Mutations in a Minibinder Against a Bacterial Colicin

A methionine sat midway along the target helix, a flexible, oily side chain among acidic neighbours. The target was a bacterial colicin, or possibly one domain of it, and the binder was a 75-residue helical protein. All structures and binding effects described here were computed, not measured.

Target sequence: MIENKKKLPDWLRLCASLALLGEIYPNIRMVALKLVNKTLILRYYLDREPTEYDFDSIEVVEMEISSLTTRDEILHSNVECLYSNLPIGKLDYLDGAIYARREYNN

Starting binder sequence: QKSPSAIRKELRAKAKRAIRTLKEQNEYGKPLEVFRFYKTMFRLMREYERNGRDYSLDELEEEAKKIIERNFLNQ

Predicted complex (target, then binder):
Amino acid sequence: MIENKKKLPDWLRLCASLALLGEIYPNIRMVALKLVNKTLILRYYLDREPTEYDFDSIEVVEMEISSLTTRDEILHSNVECLYSNLPIGKLDYLDGAIYARREYNN
Amino acid sequence: QKSPSAIRKELRAKAKRAIRTLKEQNEYGKPLEVFRFYKTMFRLMREYERNGRDYSLDELEEEAKKIIERNFLNQ
């Protein structure tokens, strides 16, 4: 039995990583996930205010995750696109981040 | 005449419904197969828009079918 810590299941980490292949673009700072009671939250942290492009893009990734999983694993999912200028180490990575952009101070 | 934004929204809605229906029917493996067809269409849309090329949903579907068939035959 997995203890009640906020950790991503391995199957979800794998599915999400596969779904992100070819879907990362420069504005994405971090991709984070949360899974509670078969409800998935997929969150992008962006380096600019979200646009229709970002919501279109994240929904393709969400659909691939859904296509790789059963109703017993994920029943509902939600997408979030958030602008943040916080240092990347300060971002709330939920149950786990599956992508983090390399960042520089200029 | 539909805008690219309207076509994208329509395609997303079709894809989500198709995947949901197959998952509800317990069609193991089919949701991913169906999603890969729609993903090909989304990628074509991005390419056409980047190149300033007009497109319709019917054109996306037909070209995606050709791509999927070609990839299958080249295995």
């Amino acid at each position: 039995m997995i203890e009640n810590k906020k950790k991503l299941p391995d199957w979800l980490r794998l599915c999400a990583s596969l779904a992100l292949l070819g879907e990362i673009y420069p504005n994405i700072r971090m991709v984070a996930l949360k899974l509670v009671n078969k409800t998935l939250i997929l969150r992008y942290y962006l380096d600019r205010e979200p646009t229709e492009y970002d919501f279109d893009s994240i929904e393709v990734v969400e659909m691939e995750i859904s296509s790789l999983t059963t109703r017993d694993e994920i029943l509902h999912s939600n997408v979030e696109c958030l602008y943040s200028n916080l240092p990347i180490g300060k971002l709330d990575y939920l149950d786990g981040a599956i992508y983090a952009r390399r960042e520089y101070n200029n | 005449q539909k805008s690219p934004s309207a076509i994208r929204k329509e395609l997303r809605a079709k894809a989500k419904r198709a995947i949901r229906t197959l998952k509800e029917q317990n069609e193991y493996g089919k949701p991913l197969e169906v999603f890969r067809f729609y993903k090909t269409m989304f990628r074509l849309m991005r390419e056409y828009e980047r190149n300033g090329r007009d497109y319709s949903l019917d054109e996306l579907e037909e070209e995606a079918k050709k791509i999927i068939e070609r990839n299958f035959l080249n295995q």

The binder's first two helices lay across the target's Met63, on a site running from an acidic patch (Glu23, Glu52, Asp56, Glu59) to the loop carrying Arg71. Each candidate was made from, and compared with, the best design up to that point, called the parent sequence. All mutations were in the binder, and residues belong to the binder unless assigned to the target.

1. The mutation p.Ile19Leu changed a first-helix residue that rested on target Met63, Ser66 and Ser67. The candidate scored below the parent sequence. Leucine kept the other contacts but lost target Ser66. The two side chains are equally large, so their different branching probably altered the fit.

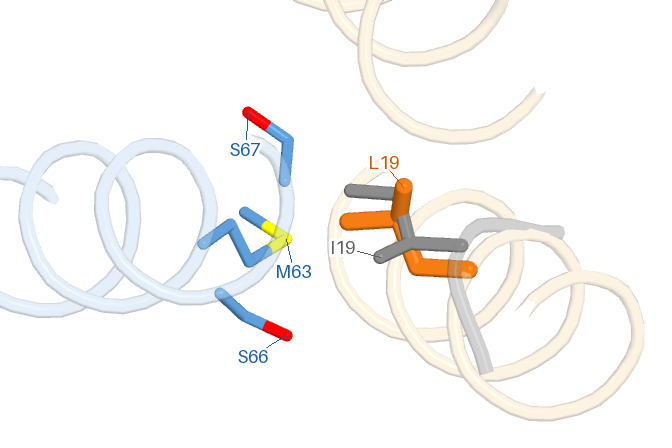
p.Ile19Leu beside target Met63, Ser66 and Ser67, with the old side chain gray, the new one orange and target residues blue. These views use one predicted model apiece and draw its polar contacts as dashes; the text goes by what most predictions agree on, which may be fewer bonds.

2. In the second helix, p.Leu32Ile replaced a leucine lying against target Leu68. By the model, this candidate was more likely to bind, and it became the parent sequence. Isoleucine retained that contact, reached target Glu64 and Ser67, and formed a backbone-to-backbone hydrogen bond with the serine. Branching nearer the main chain may have let the helices sit closer.

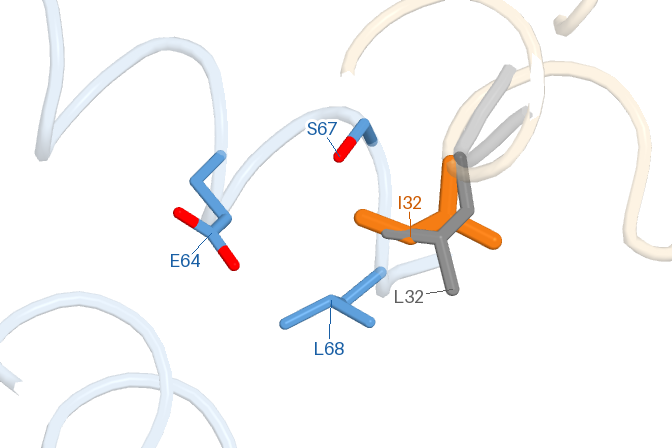
p.Leu32Ile with target Glu64, Ser67 and Leu68.

3. This candidate combined p.Lys16His, p.Lys23Gln, p.Phe35Met and p.Arg46Met. Lys16 and Arg46 had formed salt bridges with target Glu59 and Glu23, respectively. Lys23 had hydrogen-bonded to the backbone of target Ser66 and Thr69, and Phe35 had covered target Val60, Met63, Glu64 and Ser67. The result scored far below the parent sequence, with no reliable binding arrangement. Losing positive charges and an aromatic ring together left the cause unresolved.

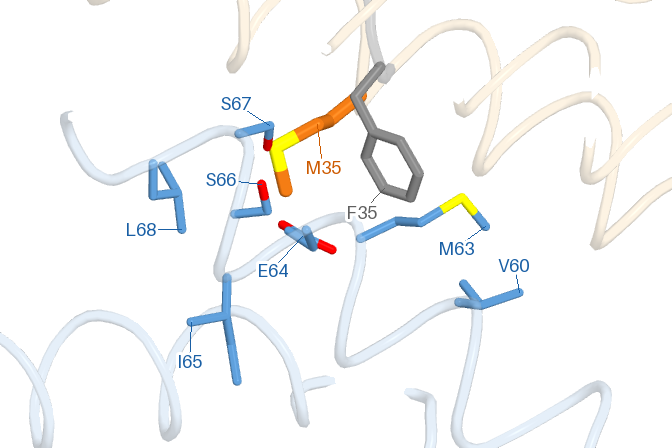
p.Phe35Met, laid onto the earlier pose, near target Val60, Met63, Glu64 and Ser67.

4. The mutations p.Lys16Leu, p.Glu24Asn, p.Ile32Pro and p.Arg46Tyr altered residues touching target Glu59, Arg71, Leu68 and Glu23, respectively. The model rated binding far less likely and could not place the binder with confidence. Salt-bridging groups were gone, and proline may have distorted the second helix.

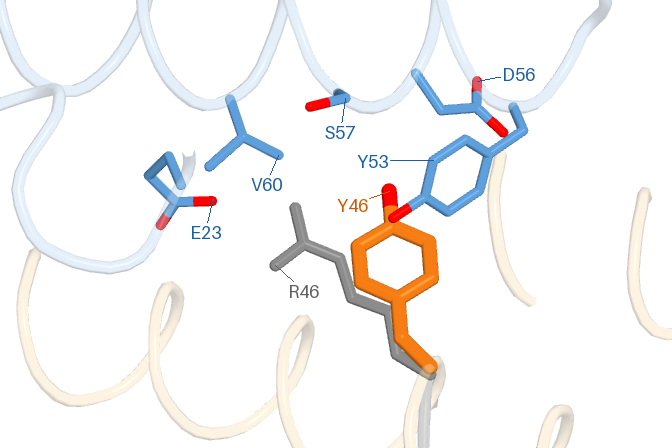
p.Arg46Tyr near target Glu23, Tyr53 and Asp56.

5. Arginines facing the acidic patch were exchanged in p.Arg8Tyr, p.Arg12Lys and p.Arg43Lys. Arg8 had paired with target Glu52 and Asp56, Arg12 with target Asp56, and Arg43 with target Glu23 and the backbone of target Leu21. The candidate scored far below its parent. Tyr8 hydrogen-bonded to the backbone of target Asp56 and Lys12 still made salt bridges, but Lys43 lost its hold. Packing against target Arg71 also vanished, suggesting a disturbance across the interface.

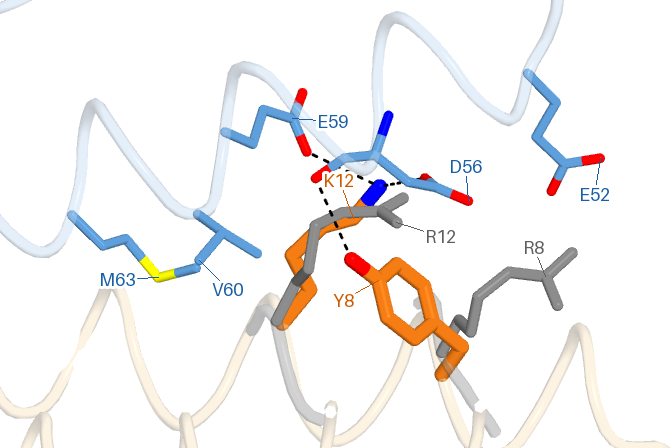
p.Arg12Lys and p.Arg8Tyr with target Glu52, Asp56 and Glu59.

6. Along the second helix, p.Pro31Thr, p.Phe35Met and p.Phe42Tyr changed a proline resting on target Ser67 and the phenylalanines covering target Val60 and Met63. Predicted binding became far less likely, and no dependable complex emerged. Disrupted hydrophobic packing was a plausible cause, although no mutation could be singled out.

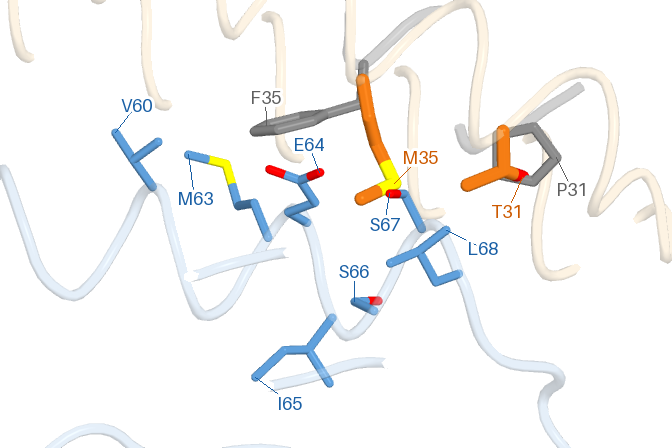
p.Phe35Met and p.Pro31Thr, laid onto the earlier pose, near target Val60, Met63 and Ser67.

7. The single mutation p.Phe35Val removed the ring spanning target Val60, Met63, Glu64 and Ser67. It scored far below the parent sequence, and the binder's position became uncertain. Valine is hydrophobic but small, and probably could not cover this surface. The ring's loss might also have contributed to the results with methionine here.

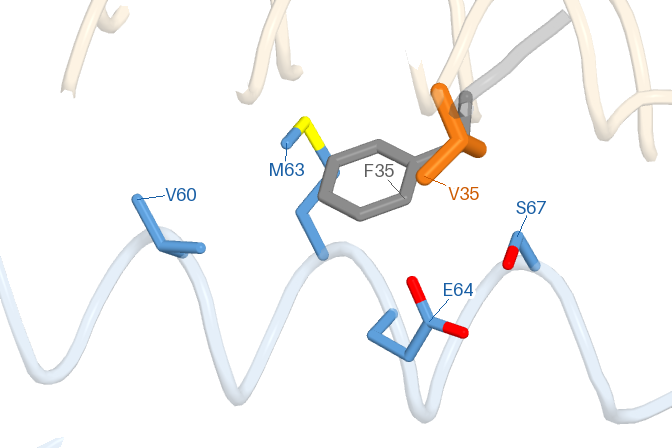
p.Phe35Val with target Val60, Met63, Glu64 and Ser67.

8. Next came p.Arg20Glu, p.Lys23Arg and p.Pro31Ala. Arg20 had no lasting target contact, Lys23 bonded to the backbone where the target helix ended, and Pro31 leaned on target Ser67. Scoring above its parent, this candidate replaced it. Glu20 formed a salt bridge with target Arg71. Despite lying near that same positive charge, Arg23 hydrogen-bonded to the backbone of target Ser66, Thr69, Thr70 and Ile74, as its broad guanidinium group can reach several carbonyls at once. Tyr28 also engaged the loop, while Ala31 only grazed the target and Ile19 and Ile32 lost some packing. A better grip on the loop probably explained the joint gain.

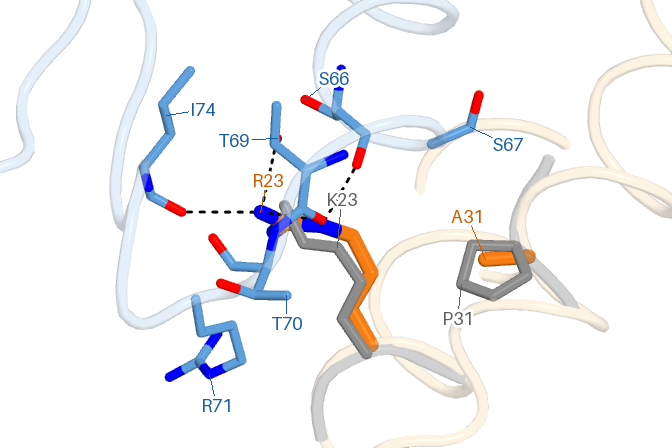
p.Lys23Arg and p.Pro31Ala with target Ser66, Ser67, Thr69, Thr70, Arg71 and Ile74.

9. The mutations p.Lys16His, p.Glu24Val and p.Ala31Leu replaced residues lying on target Met63, on target Arg71 and just within reach of target Ser67, respectively. This candidate was far less likely to bind, by the model, which found no convincing placement. Lost charges or crowding by Leu31 could have been responsible.

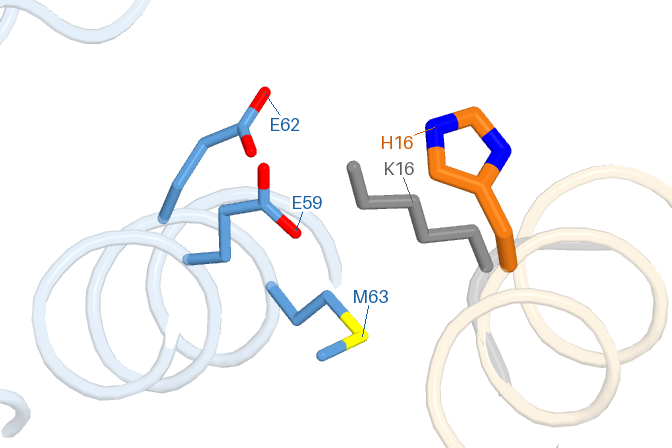
p.Lys16His, laid onto the earlier pose, near target Glu59, Glu62 and Met63.

10. With p.Arg23Met, only the arginine bonded to the target loop's backbone was changed. The candidate scored far below the parent sequence and had no well-defined position. Methionine is long and flexible but cannot donate side-chain hydrogen bonds, so length alone seemed insufficient.

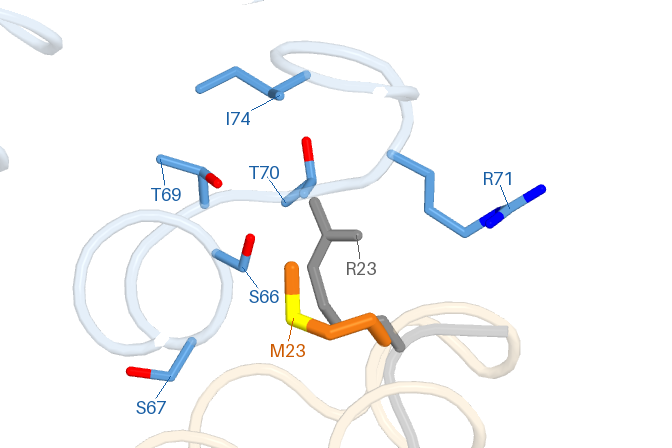
p.Arg23Met, laid onto the earlier pose, near target Ser66, Thr69, Thr70 and Ile74.

11. This candidate carried p.Glu24Asp, p.Tyr38Phe, p.Phe42Arg and p.Arg46Asp. Glu24 had rested on target Arg71, Tyr38 had no stable contact, Phe42 had covered target Val60 and Met63, and Arg46 had paired with target Glu23. The model judged it more likely to bind, making it the new parent sequence. Asp24 formed a salt bridge with target Arg71, and Phe38 packed onto target Val60 and Met63. Arg42 paired with target Glu23 and Asp56 while still touching target Val60. Asp46 made no lasting contact, and Arg8 lost its salt bridges. The mutations seemed to exchange roles, with Phe38 assuming the hydrophobic duty of position 42 and Arg42 the charge pairing of position 46.

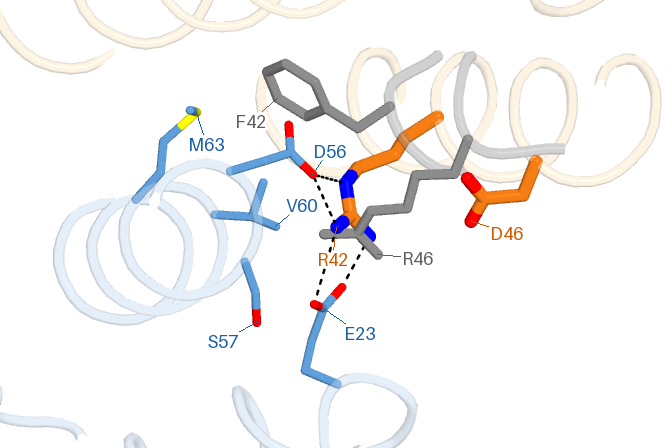
p.Phe42Arg and p.Arg46Asp with target Glu23, Asp56, Val60 and Met63.

12. The mutation p.Asn51Arg changed a second-helix residue without a stable target contact. It scored about level with the parent sequence, which was retained. Arginine found no partner either, so the added charge was probably too remote to matter.

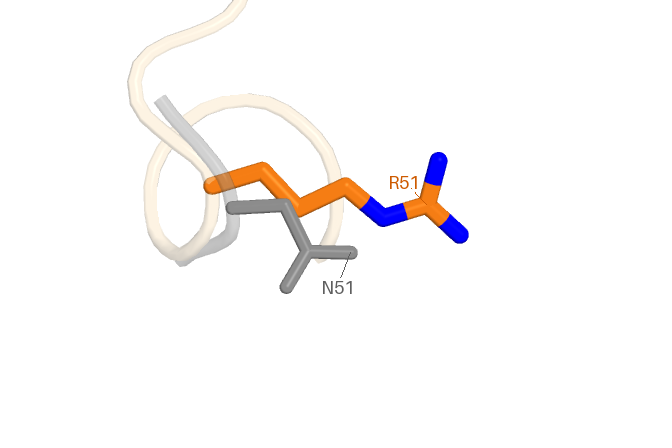
p.Asn51Arg, with no target residue near enough to be drawn.

13. In p.Arg12Ala, p.Arg23Tyr and p.Ala31Arg, the affected residues were an arginine paired with target Glu52, Asp56 and Glu59, the loop-binding arginine, and an alanine skimming target Ser67. The candidate scored far below its parent and docked differently. Ala12 touched only target Met63, Tyr23 had no steady partner, and Arg31 reached target Glu73 and the backbone of target Leu68. These new bonds apparently could not make up for the lost arginines.

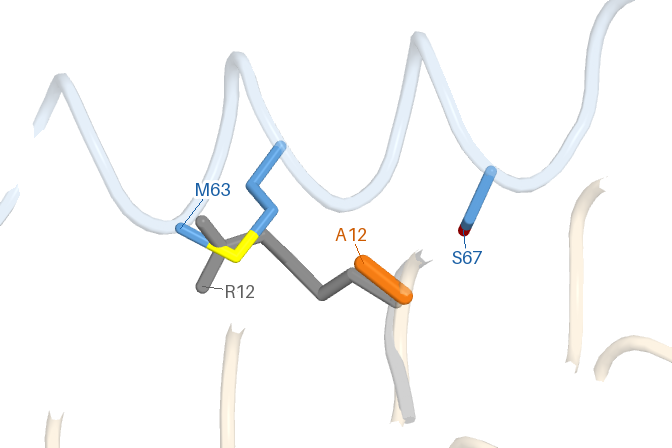
p.Arg12Ala near target Met63 and Ser67, with the old binder laid onto the new pose.

14. The mutation p.Arg23Glu reversed the charge of the residue holding the target loop beside target Arg71. Binding was far less likely, by the model, and no credible complex formed. Glutamate might have attracted that arginine, but it cannot donate hydrogen bonds to backbone carbonyls, which appeared to matter more.

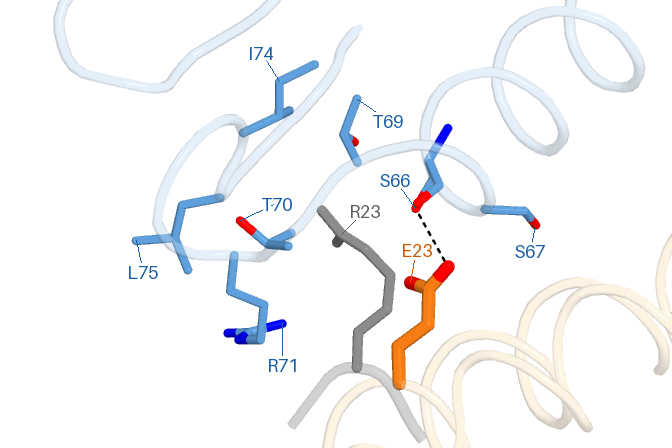
p.Arg23Glu with target Ser66, Thr69, Thr70, Arg71 and Ile74.

15. On the first helix, p.Arg12Leu, p.Ile19Leu and p.Glu20Val changed residues contacting the acidic patch, target Met63 and Ser67, and target Arg71, respectively. This combination scored below the parent sequence. Leu12 packed on target Asp56 and Met63, Leu19 kept isoleucine's partners, and Val20 lost contact. Lys9 and Lys16 picked up salt bridges with target Glu52 and Glu59, perhaps partly offsetting those lost, but Ala15 and Lys16 left target Met63.

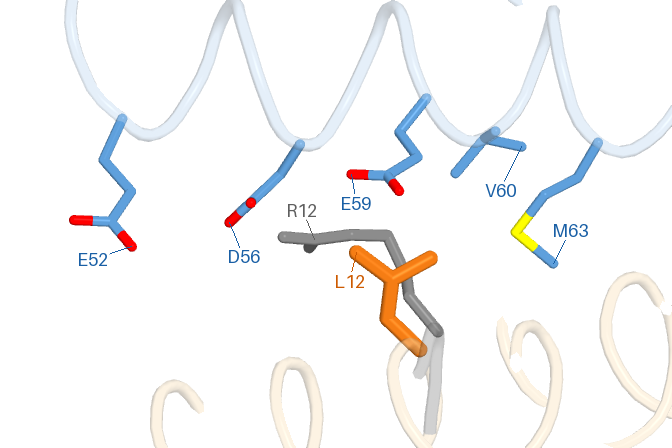
p.Arg12Leu with target Glu52, Asp56, Glu59 and Met63.

16. The mutations p.Lys9Tyr, p.Arg23Leu, p.Ala31Leu and p.Lys39Phe came together. Lys9 and Ala31 had only brushed the target, whereas Arg23 held its loop and Lys39 paired with target Glu64. The model found binding far less likely and settled on no clear arrangement. Given the single mutations at position 23, losing that arginine could have sufficed.

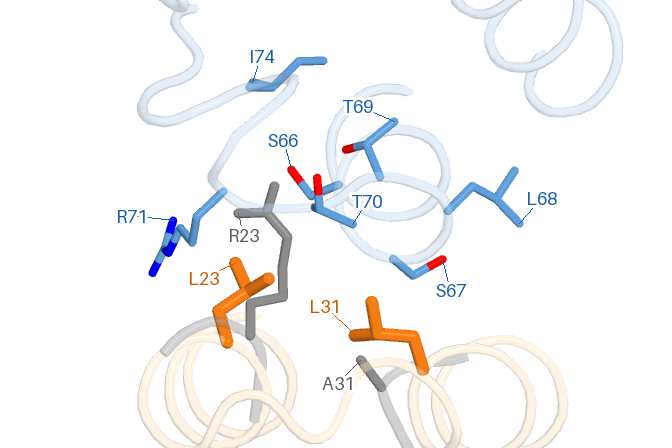
p.Arg23Leu and p.Ala31Leu, laid onto the earlier pose, near target Ser66, Ser67, Thr69 and Arg71.

17. With p.Ile19Ser, p.Arg23Phe and p.Lys39Gln, the candidate changed residues that engaged target Met63 and Ser67, the loop backbone and target Glu64, respectively. It scored far below its parent and could not be placed reliably. Phenylalanine offered the loop no hydrogen-bond donor, and the smaller serine and uncharged glutamine may have added to the loss.

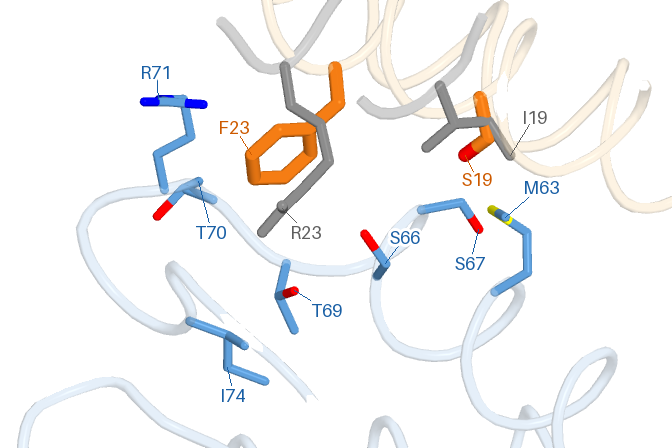
p.Arg23Phe and p.Ile19Ser with target Met63, Ser66, Ser67 and Thr69.

18. The mutations p.Ser5Ala, p.Arg8Leu, p.Lys9His and p.Ile32Thr altered first-helix residues at the fringe of the acidic patch and the isoleucine on target Leu68. The candidate was less likely to bind, by the model. Ala5 and Leu8 had no steady partners, and His9 hydrogen-bonded to target Asp56, which lost its salt bridge with Arg42. Thr32 bonded to the backbone of target Ser67 but no longer packed on target Leu68. The new hydrogen bonds seemed poor compensation.

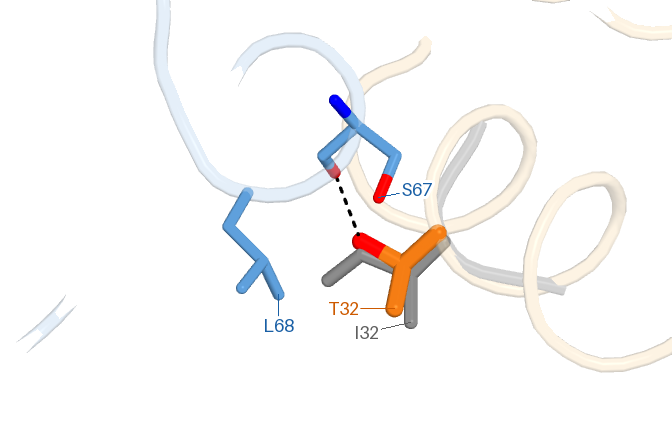
p.Ile32Thr with target Ser67 and Leu68.

19. This candidate joined p.Ile19Val, p.Ala31Ser and p.Phe38Trp. Ile19 and Phe38 had both packed on target Met63, while Ala31 lay lightly on target Ser67. It scored far below the parent sequence. Ser31 bonded to that serine's backbone and Trp38 kept phenylalanine's partners, but Val19, Arg12 and Lys16 all lost target Met63. Shortening one side chain while enlarging another may have spoiled the fit around the methionine.

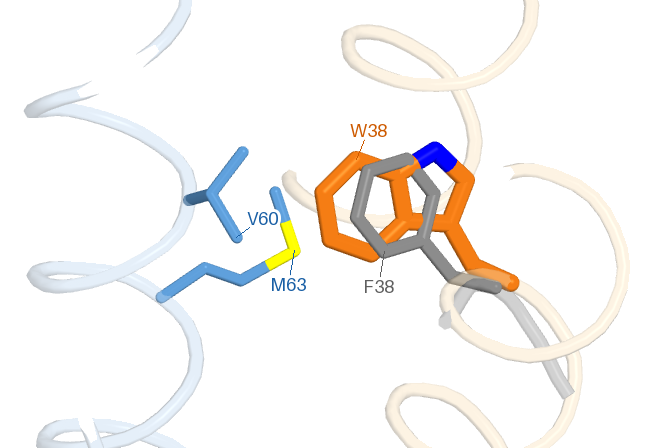
p.Phe38Trp with target Val60 and Met63.

The best design was candidate 11, which also carried the mutations of candidates 2 and 8. It scored far above the starting binder, and its interface was predicted with confidence.

Final binder sequence: QKSPSAIRKELRAKAKRAIETLRDQNEYGKAIEVFRFFKTMRRLMDEYERNGRDYSLDELEEEAKKIIERNFLNQ

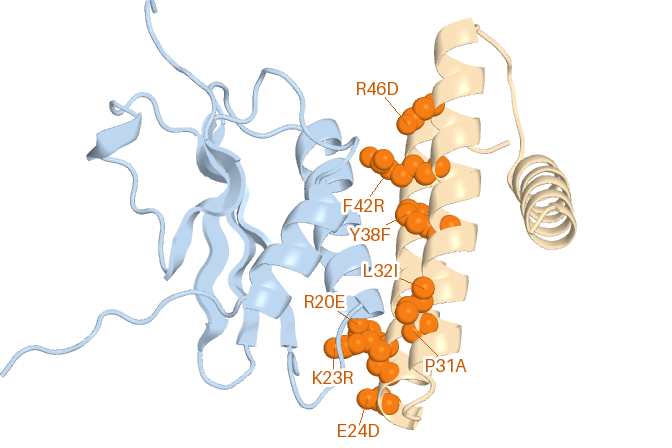
The final complex, with the target pale blue, the binder pale orange and side chains differing from the start shown as orange spheres.

The predictions favored a fitted hydrophobic centre with complementary charges at either end. Phe35, Phe38 and Ile19 surrounded target Met63, and Ile32 covered target Leu68. Single mutations supported a large ring at position 35 and isoleucine over leucine at 19 and 32. The target loop called for a long, positive hydrogen-bond donor at 23, arginine in the best design, with Glu20 and Asp24 facing target Arg71. Arg12 and Arg42 met the acidic patch, and Lys16 and Lys39 paired with target Glu62 and Glu64. These charge preferences were less certain, since they came from combined mutations. The predictions argued most clearly against a hydrophobic or acidic residue at 23 and a smaller side chain at 35, and showed no benefit from adding charge at the outlying position 51.